User: What is the target, and where does the binder sit?

Model: It is the F subunit of a vacuolar H+-transporting two-sector ATPase from Methanomicrobiales. The site combines a leucine-rich helix, bordered by charged residues, with a loop of prolines and glycines.

User: Here is the target: MRIIAIGDRATTLLCRLAGIEDVIRCEDGDEAEEALREALGDNTIGIILILDRYQEEILPLLSDHGRSDAVYPAVIAIPGPGGPFGGEDAVTAAIRRVAGKGMPG

And the starting 88-residue minibinder: PSVEEFRELAEKVHKGEKGDPDVEEAIRRLLEAAEMAPNMSAEEIRKLIQAGFEALGLPSEERDKKLEKASKEDLVGVVTQFVYIMAQ

Predicted starting complex, target first:
């Protein structure tokens, strides 16, 4: 079962440094949406890593996939070099983990 | 932080459990290093990235060659993203 990474230049470089050979470098969210659609149809892929900043373009696909009977692939959003999409900084997230459940971000 | 300190911090986060105070402190220090990356030389950033992957036990022979070809902008992006991924 394969891992594929869909991201920008920095993300694909990082993933290759980590030993993930299947990378798709995208210039924008439209390319990322297209790459994700193709990967979701490939039953040899078990894990898809994708930049979280593409979330608006890919949200419909993620919603449809989450409602389907399909267990695979797992789609994991990863933060980009500018930090997590949506503005929560990693320090705030770390405080939440130490404080346990229920600390709103 | 020094290259060796960065390696030790990355190893602690990799092997430890999220929520452990020592691991959460290591995450915080890694995040500080990532914030400083734009102010570091390309050579210093390459060493941090190498140390980070060594802490994860990943193969490195071709990594150095890829890192030598990368611009400073790419190196800043890689080390920063590495840290953000570790922090999740």
């Amino acid at each position: 079962m394969r891992i594929i990474a869909i991201g920008d230049r920095a993300t694909t470089l990082l993933c290759r440094l980590a030993g993930i050979e299947d990378v798709i470098r995208c210039e924008d969210g439209d390319e990322a949406e297209e790459a994700l659609r193709e990967a979701l149809g490939d039953n040899t892929i078990g894990i898809i890593l994708i930049l979280d900043r593409y979330q608006e373009e890919i949200l419909p696909l993620l919603s449809d996939h989450g409602r389907s009977d399909a267990v695979y692939p797992a789609v994991i959003a990863i933060p980009g070099p500018g930090g997590p999409f949506g503005g929560e900084d990693a320090v705030t997230a770390a405080i939440r983990r130490v404080a346990g459940k229920g600390m709103p971000g | 932080p020094s290259v060796e300190e960065f390696r030790e911090l990355a190893e602690k986060v990799h092997k430890g459990e999220k929520g452990d105070p020592d691991v959460e402190e290591a995450i915080r220090r890694l995040l500080e290093a990532a914030e400083m990356a734009p102010n570091m030389s390309a050579e210093e950033i390459r060493k941090l990235i190498q140390a980070g992957f060594e802490a994860l036990g990943l193969p490195s022979e071709e990594r150095d060659k890829k890192l030598e070809k990368a611009s400073k902008e790419d190196l800043v992006g890689v080390v920063t993203q590495f840290v953000y991924i570790m922090a999740q």

How are its variants judged?

Model: Each is compared with the incumbent, the best design so far. All structures and outcomes are computed predictions, untested by experiment. Residues are the binder's unless I assign them to the target.

User: Good or bad for binding: I85Y?

Model: Bad, with a large predicted loss. I85 rests against target P79, and with tyrosine no reliable pose emerges. The ring may be too bulky there.

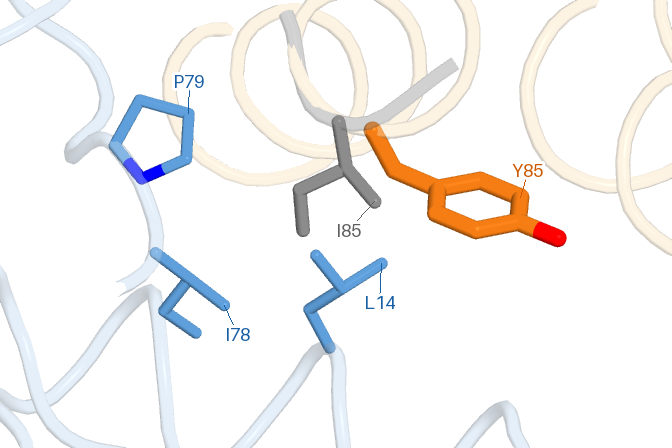
I85Y laid onto the earlier pose by target L14, I78 and P79, with the old side chain gray, the new orange and target residues blue. Only one of the repeated predictions is pictured each time, with dashes for its possible hydrogen bonds; only those that persist from model to model count as bonds in the text.

User: Assess whether K18Y damages binding.

Model: It does; predicted binding suffers. K18, in a loop, lies against target R97. The variant's placement is uncertain, so the cause is unclear.

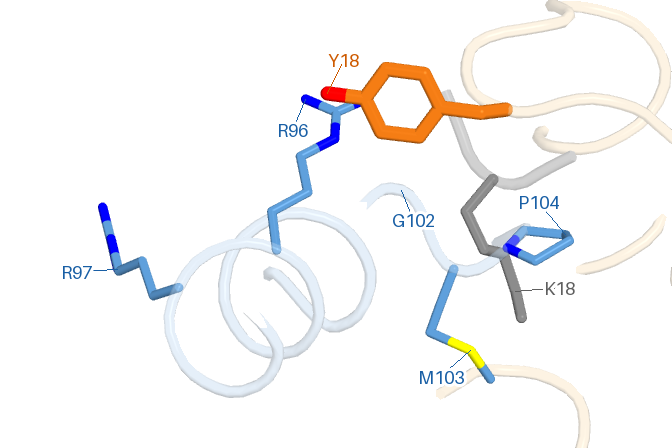
K18Y with target R96, R97 and M103.

User: True or false: L58I would boost affinity.

Model: True, predicted affinity rises sharply, making this the incumbent. Loop residue L58 only grazes target A18, whereas isoleucine nestles against it, perhaps because it branches nearer the backbone. K66 also gains a salt bridge to target E21.

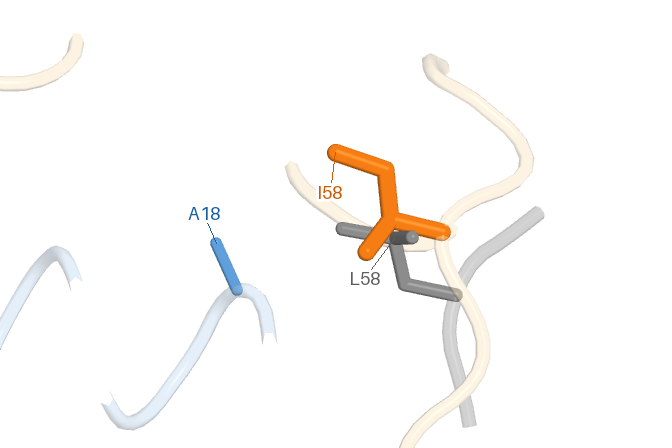
L58I with target A18.

User: Can I order F53Y without worrying about losing binding?

Model: No, expect a steep drop. F53, in helix 3, covers target L14, L17 and A18, and the variant has no convincing pose. This greasy patch probably offers the added hydroxyl no partner.

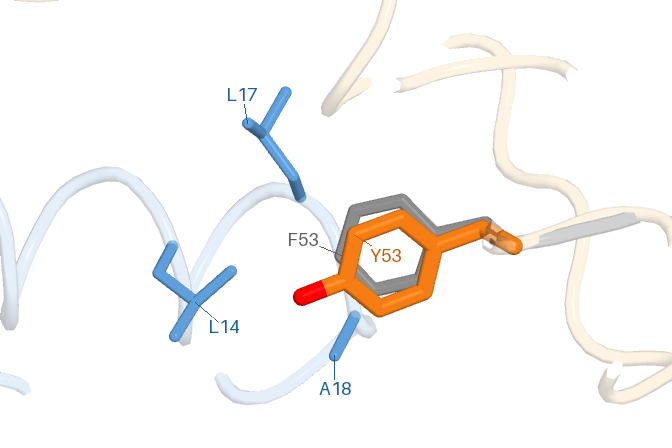
F53Y laid onto the earlier pose by target L14, L17 and A18.

User: Say whether K66H with D74N raises binding.

Model: It doesn't; modelled binding falls greatly. K66 and D74 form salt bridges with target E21 and R9 respectively, and the variant cannot be placed reliably. Losing both charges is a plausible cause, though their effects aren't separated.

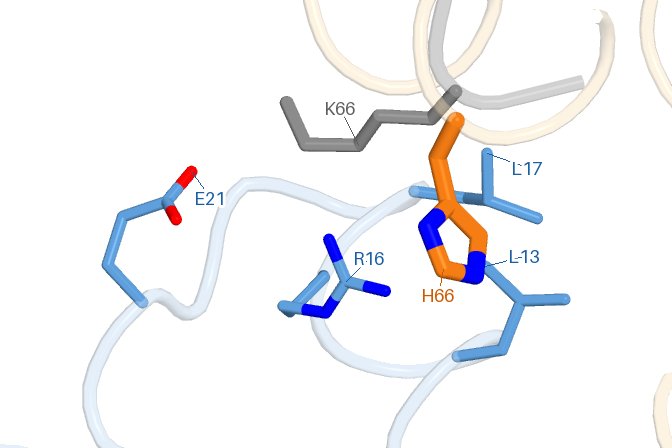
K66H laid onto the earlier pose by target R16, L17 and E21.

User: Could P38D with T80K weaken the interaction?

Model: Unlikely; the pair is predicted to strengthen it, and both carry forward. Position 38 has no lasting target contact either way, while K80, in helix 5, touches target P81 as threonine does. The contacts don't explain the gain.

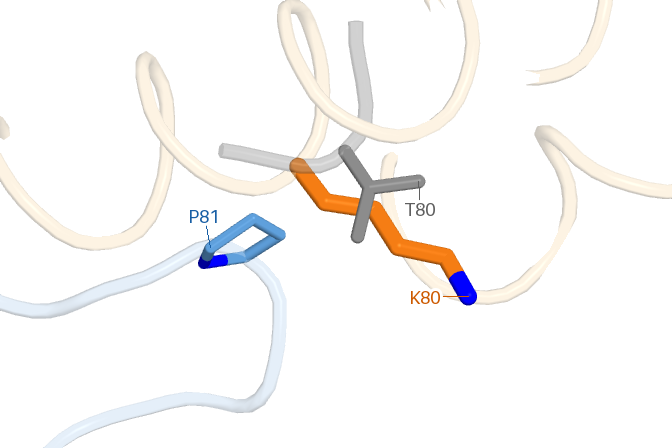
T80K with target P81.

User: Good or bad: K66I with Q88H?

Model: Very bad, by prediction. Isoleucine still meets target R16 and L17 but cannot form the salt bridge to target E21. Position 88 also moves from target P79 to P84, so either mutation could be responsible.

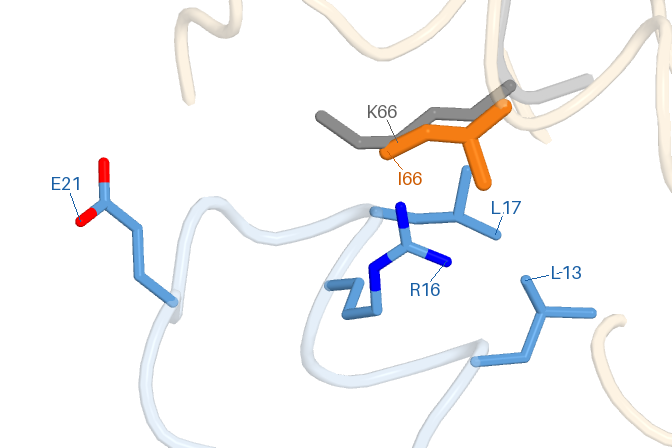
K66I with target R16, L17 and E21.

User: Does D20S with A70I damage binding?

Model: It doesn't; computed binding improves, and this design becomes the incumbent. Loop residue A70 hardly reaches target L13, while isoleucine contacts both target L13 and L17. Y84 gains target P84, and K66 leaves target L17 and the like charge of target R16. Position 20 makes no stable contact, so extra hydrophobic packing at 70 is a likely explanation, though not isolated.

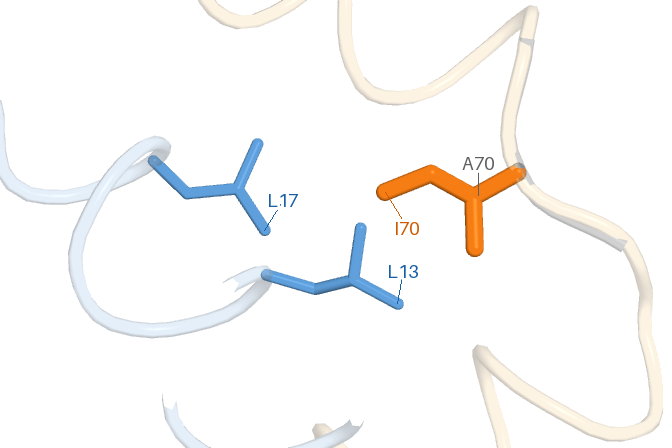
A70I with target L13 and L17, the old binder laid onto the new pose.

User: True or false: D74E with Q88T would boost affinity.

Model: False; predicted affinity plunges. Glutamate keeps the salt bridge to target R9 but no longer packs against it, threonine only brushes target P79, and F53 loses target L14. Preserving charge apparently isn't enough in this pair.

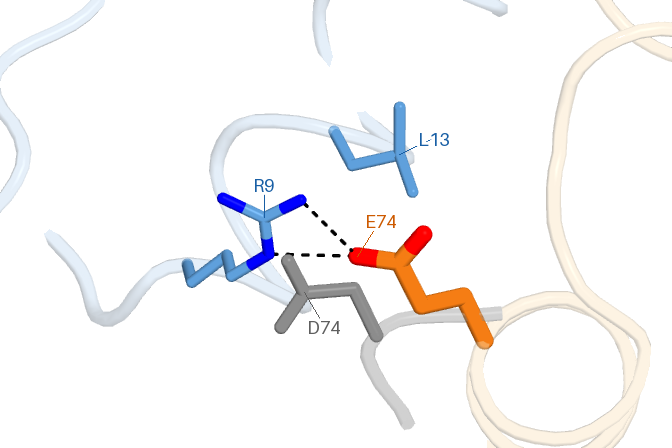
D74E with target R9 and L13.

User: Can I order E24H with F53R without risking binding?

Model: No, a large loss is predicted, with no dependable pose. E24 has no regular contact in the incumbent, while F53 covers target L14, L17 and A18. Putting a charge on that nonpolar patch is the likelier problem.

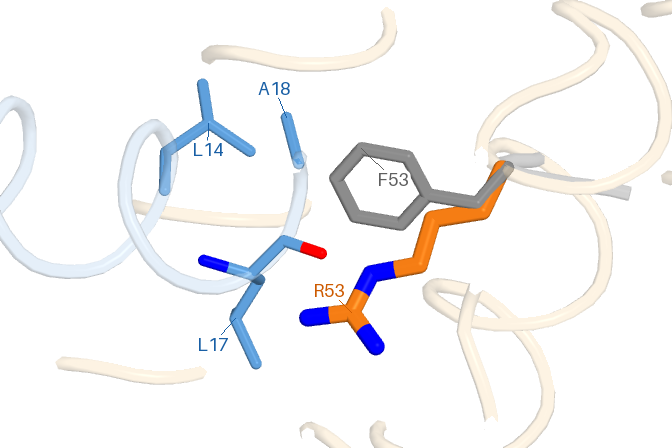
F53R laid onto the earlier pose by target L14, L17 and A18.

User: Say whether K80E raises binding.

Model: It doesn't; it sharply lowers predicted binding. Both side chains touch target P81, so contacts leave this unexplained. Negative charge may be unwelcome here.

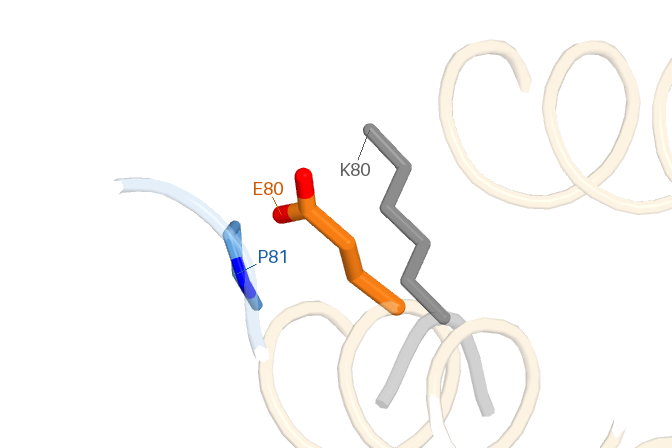
K80E with target P81.

User: Could K66A with F82Y weaken the interaction?

Model: Yes, it is expected to. Alanine gives up the salt bridge to target E21 and a hydrogen bond to target R16's backbone. Tyrosine retains little of F82's contact with target L14, and R63 loses its hydrogen bond to target L17's backbone. Either mutation may contribute.

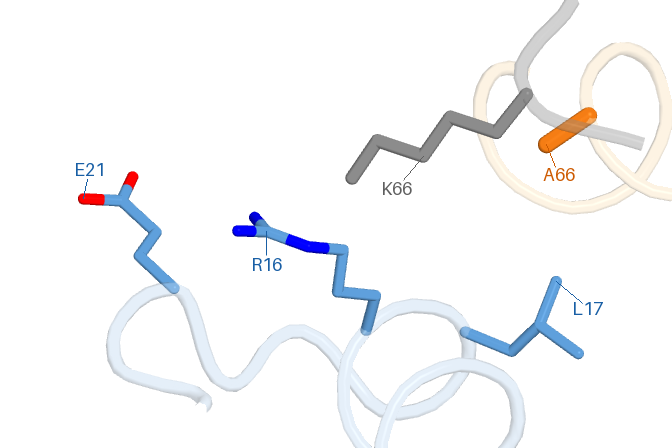
K66A with target R16, L17 and E21.

User: Good or bad: R63Y with Q81I?

Model: Bad; predicted binding is far weaker and the pose unresolved. R63 hydrogen-bonds to target L17's backbone, and Q81 to target T11 and P79. Isoleucine's side chain cannot form such bonds, and tyrosine probably cannot mimic arginine's geometry.

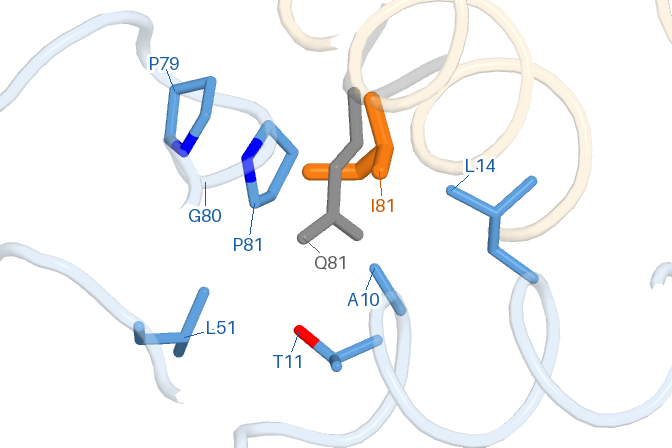
Q81I laid onto the earlier pose by target T11, L14 and P79.

User: Assess whether G77W damages binding.

Model: It does; modelled binding suffers badly. G77, in helix 5, skims target A10 and P81. The variant has no trustworthy pose, suggesting too little room for tryptophan.

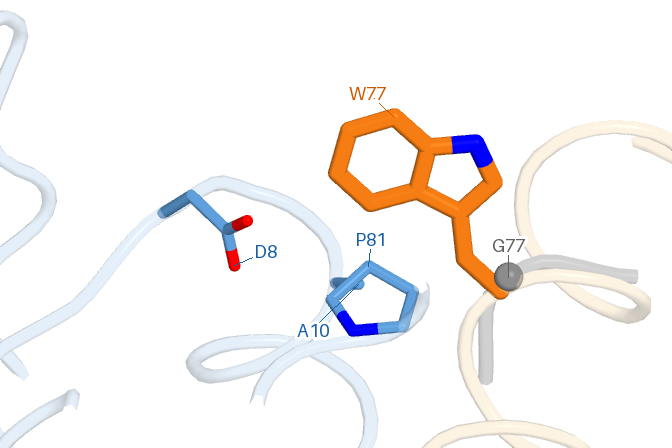
G77W laid onto the earlier pose by target D8, A10 and P81.

User: True or false: L31E with Q81M would boost affinity.

Model: False; computed affinity falls steeply. Position 31 has no consistent contact either way. Methionine still touches target L14, G80 and P81 but loses glutamine's hydrogen bonds. The binder shifts, with K80 leaving target P81 and Y84 leaving target G82 and P84. Those bonds may hold it in register, although L31E could also disturb the fold.

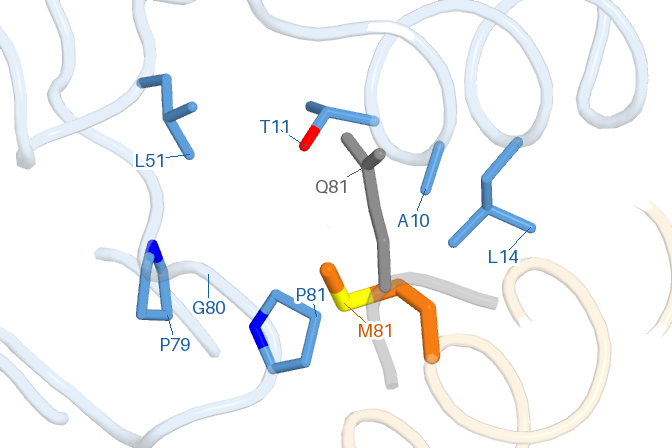
Q81M with target T11, L14, P79, G80 and P81.

User: Can I order V78K with Y84R without losing binding?

Model: No, expect much weaker binding, with no clear pose. V78 sits against target L13 and L14, and Y84 lies along the target's proline-glycine loop. Both largely nonpolar surfaces probably suit charged side chains poorly.

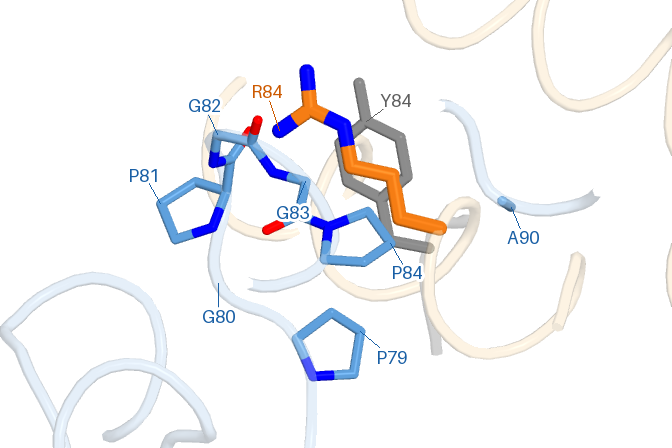
Y84R laid onto the earlier pose by target P79 through P84.

User: Say whether Q81Y with Y84F raises binding.

Model: It doesn't; predicted binding is far lower. Y81 keeps a hydrogen bond to target P79's backbone but none to target T11. F84 touches target P79 and A90, abandoning the rest of the loop. L31 gains target V91, but I70 loses target L13 and K80 loses target P81.

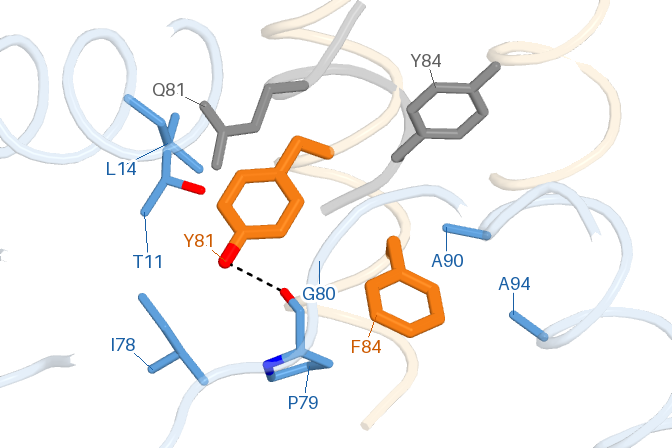
Q81Y and Y84F with target T11, L14, P79 and A90.

User: Could V78F with Q88W weaken the interaction?

Model: Yes, greatly, according to the prediction. F78 adds target A10 and L17, while W88 adds target P84, A90 and a hydrogen bond to target A77's backbone. Yet F53, L67 and I70 lose target L14, L17 and L13 respectively. The larger rings may gain contacts by prying their neighbors away.

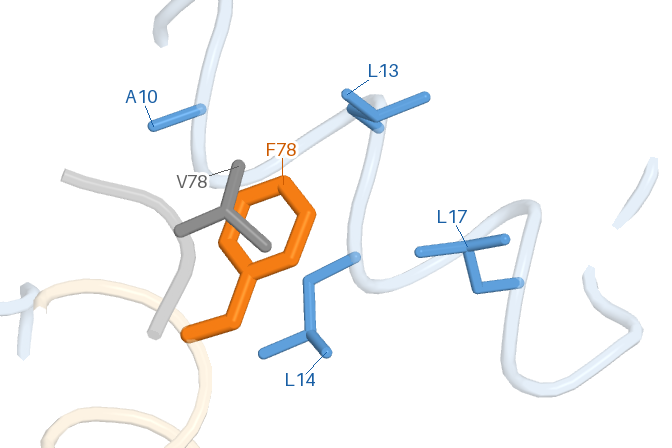
V78F with target A10, L13, L14 and L17.

User: Which design is best overall?

Model: The one carrying D20S, P38D, L58I, A70I and T80K. It ranks far above the start, with a confidently predicted interface.

Its sequence is: PSVEEFRELAEKVHKGEKGSPDVEEAIRRLLEAAEMADNMSAEEIRKLIQAGFEALGIPSEERDKKLEKISKEDLVGVVKQFVYIMAQ

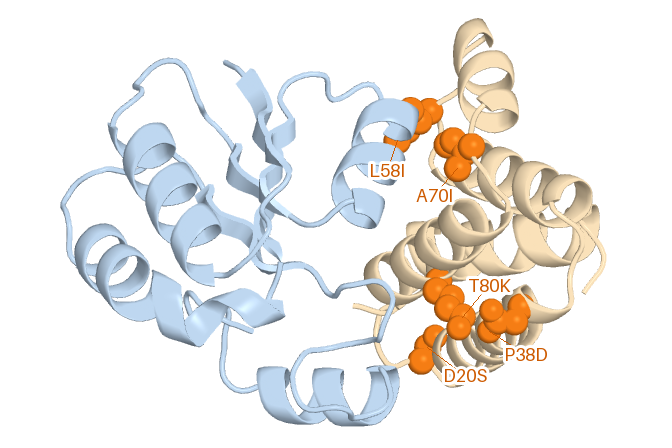
The final complex, target pale blue and binder pale orange, with side chains that differ from the start as orange spheres.

User: What does this target want from a binder?

Model: The predictions favor snug hydrophobic cover over target L13, L14, L17 and A18, supplied by F53, I58, L67, I70, V78 and F82. Around it, they favor D74 pairing with target R9, K66 with target E21, and R63 bonding to the target's backbone. Glutamine at 81 links target T11 and P79 through hydrogen bonds, while K80, Y84, I85 and Q88 line the target's loop.

They disfavor a hydroxyl at 53, large rings at 77 or 85, and glutamate at 80. Paired mutations also argue, less decisively, against charging the hydrophobic patch, removing the salt bridges, replacing Q81 or adding bulk that displaces existing contacts.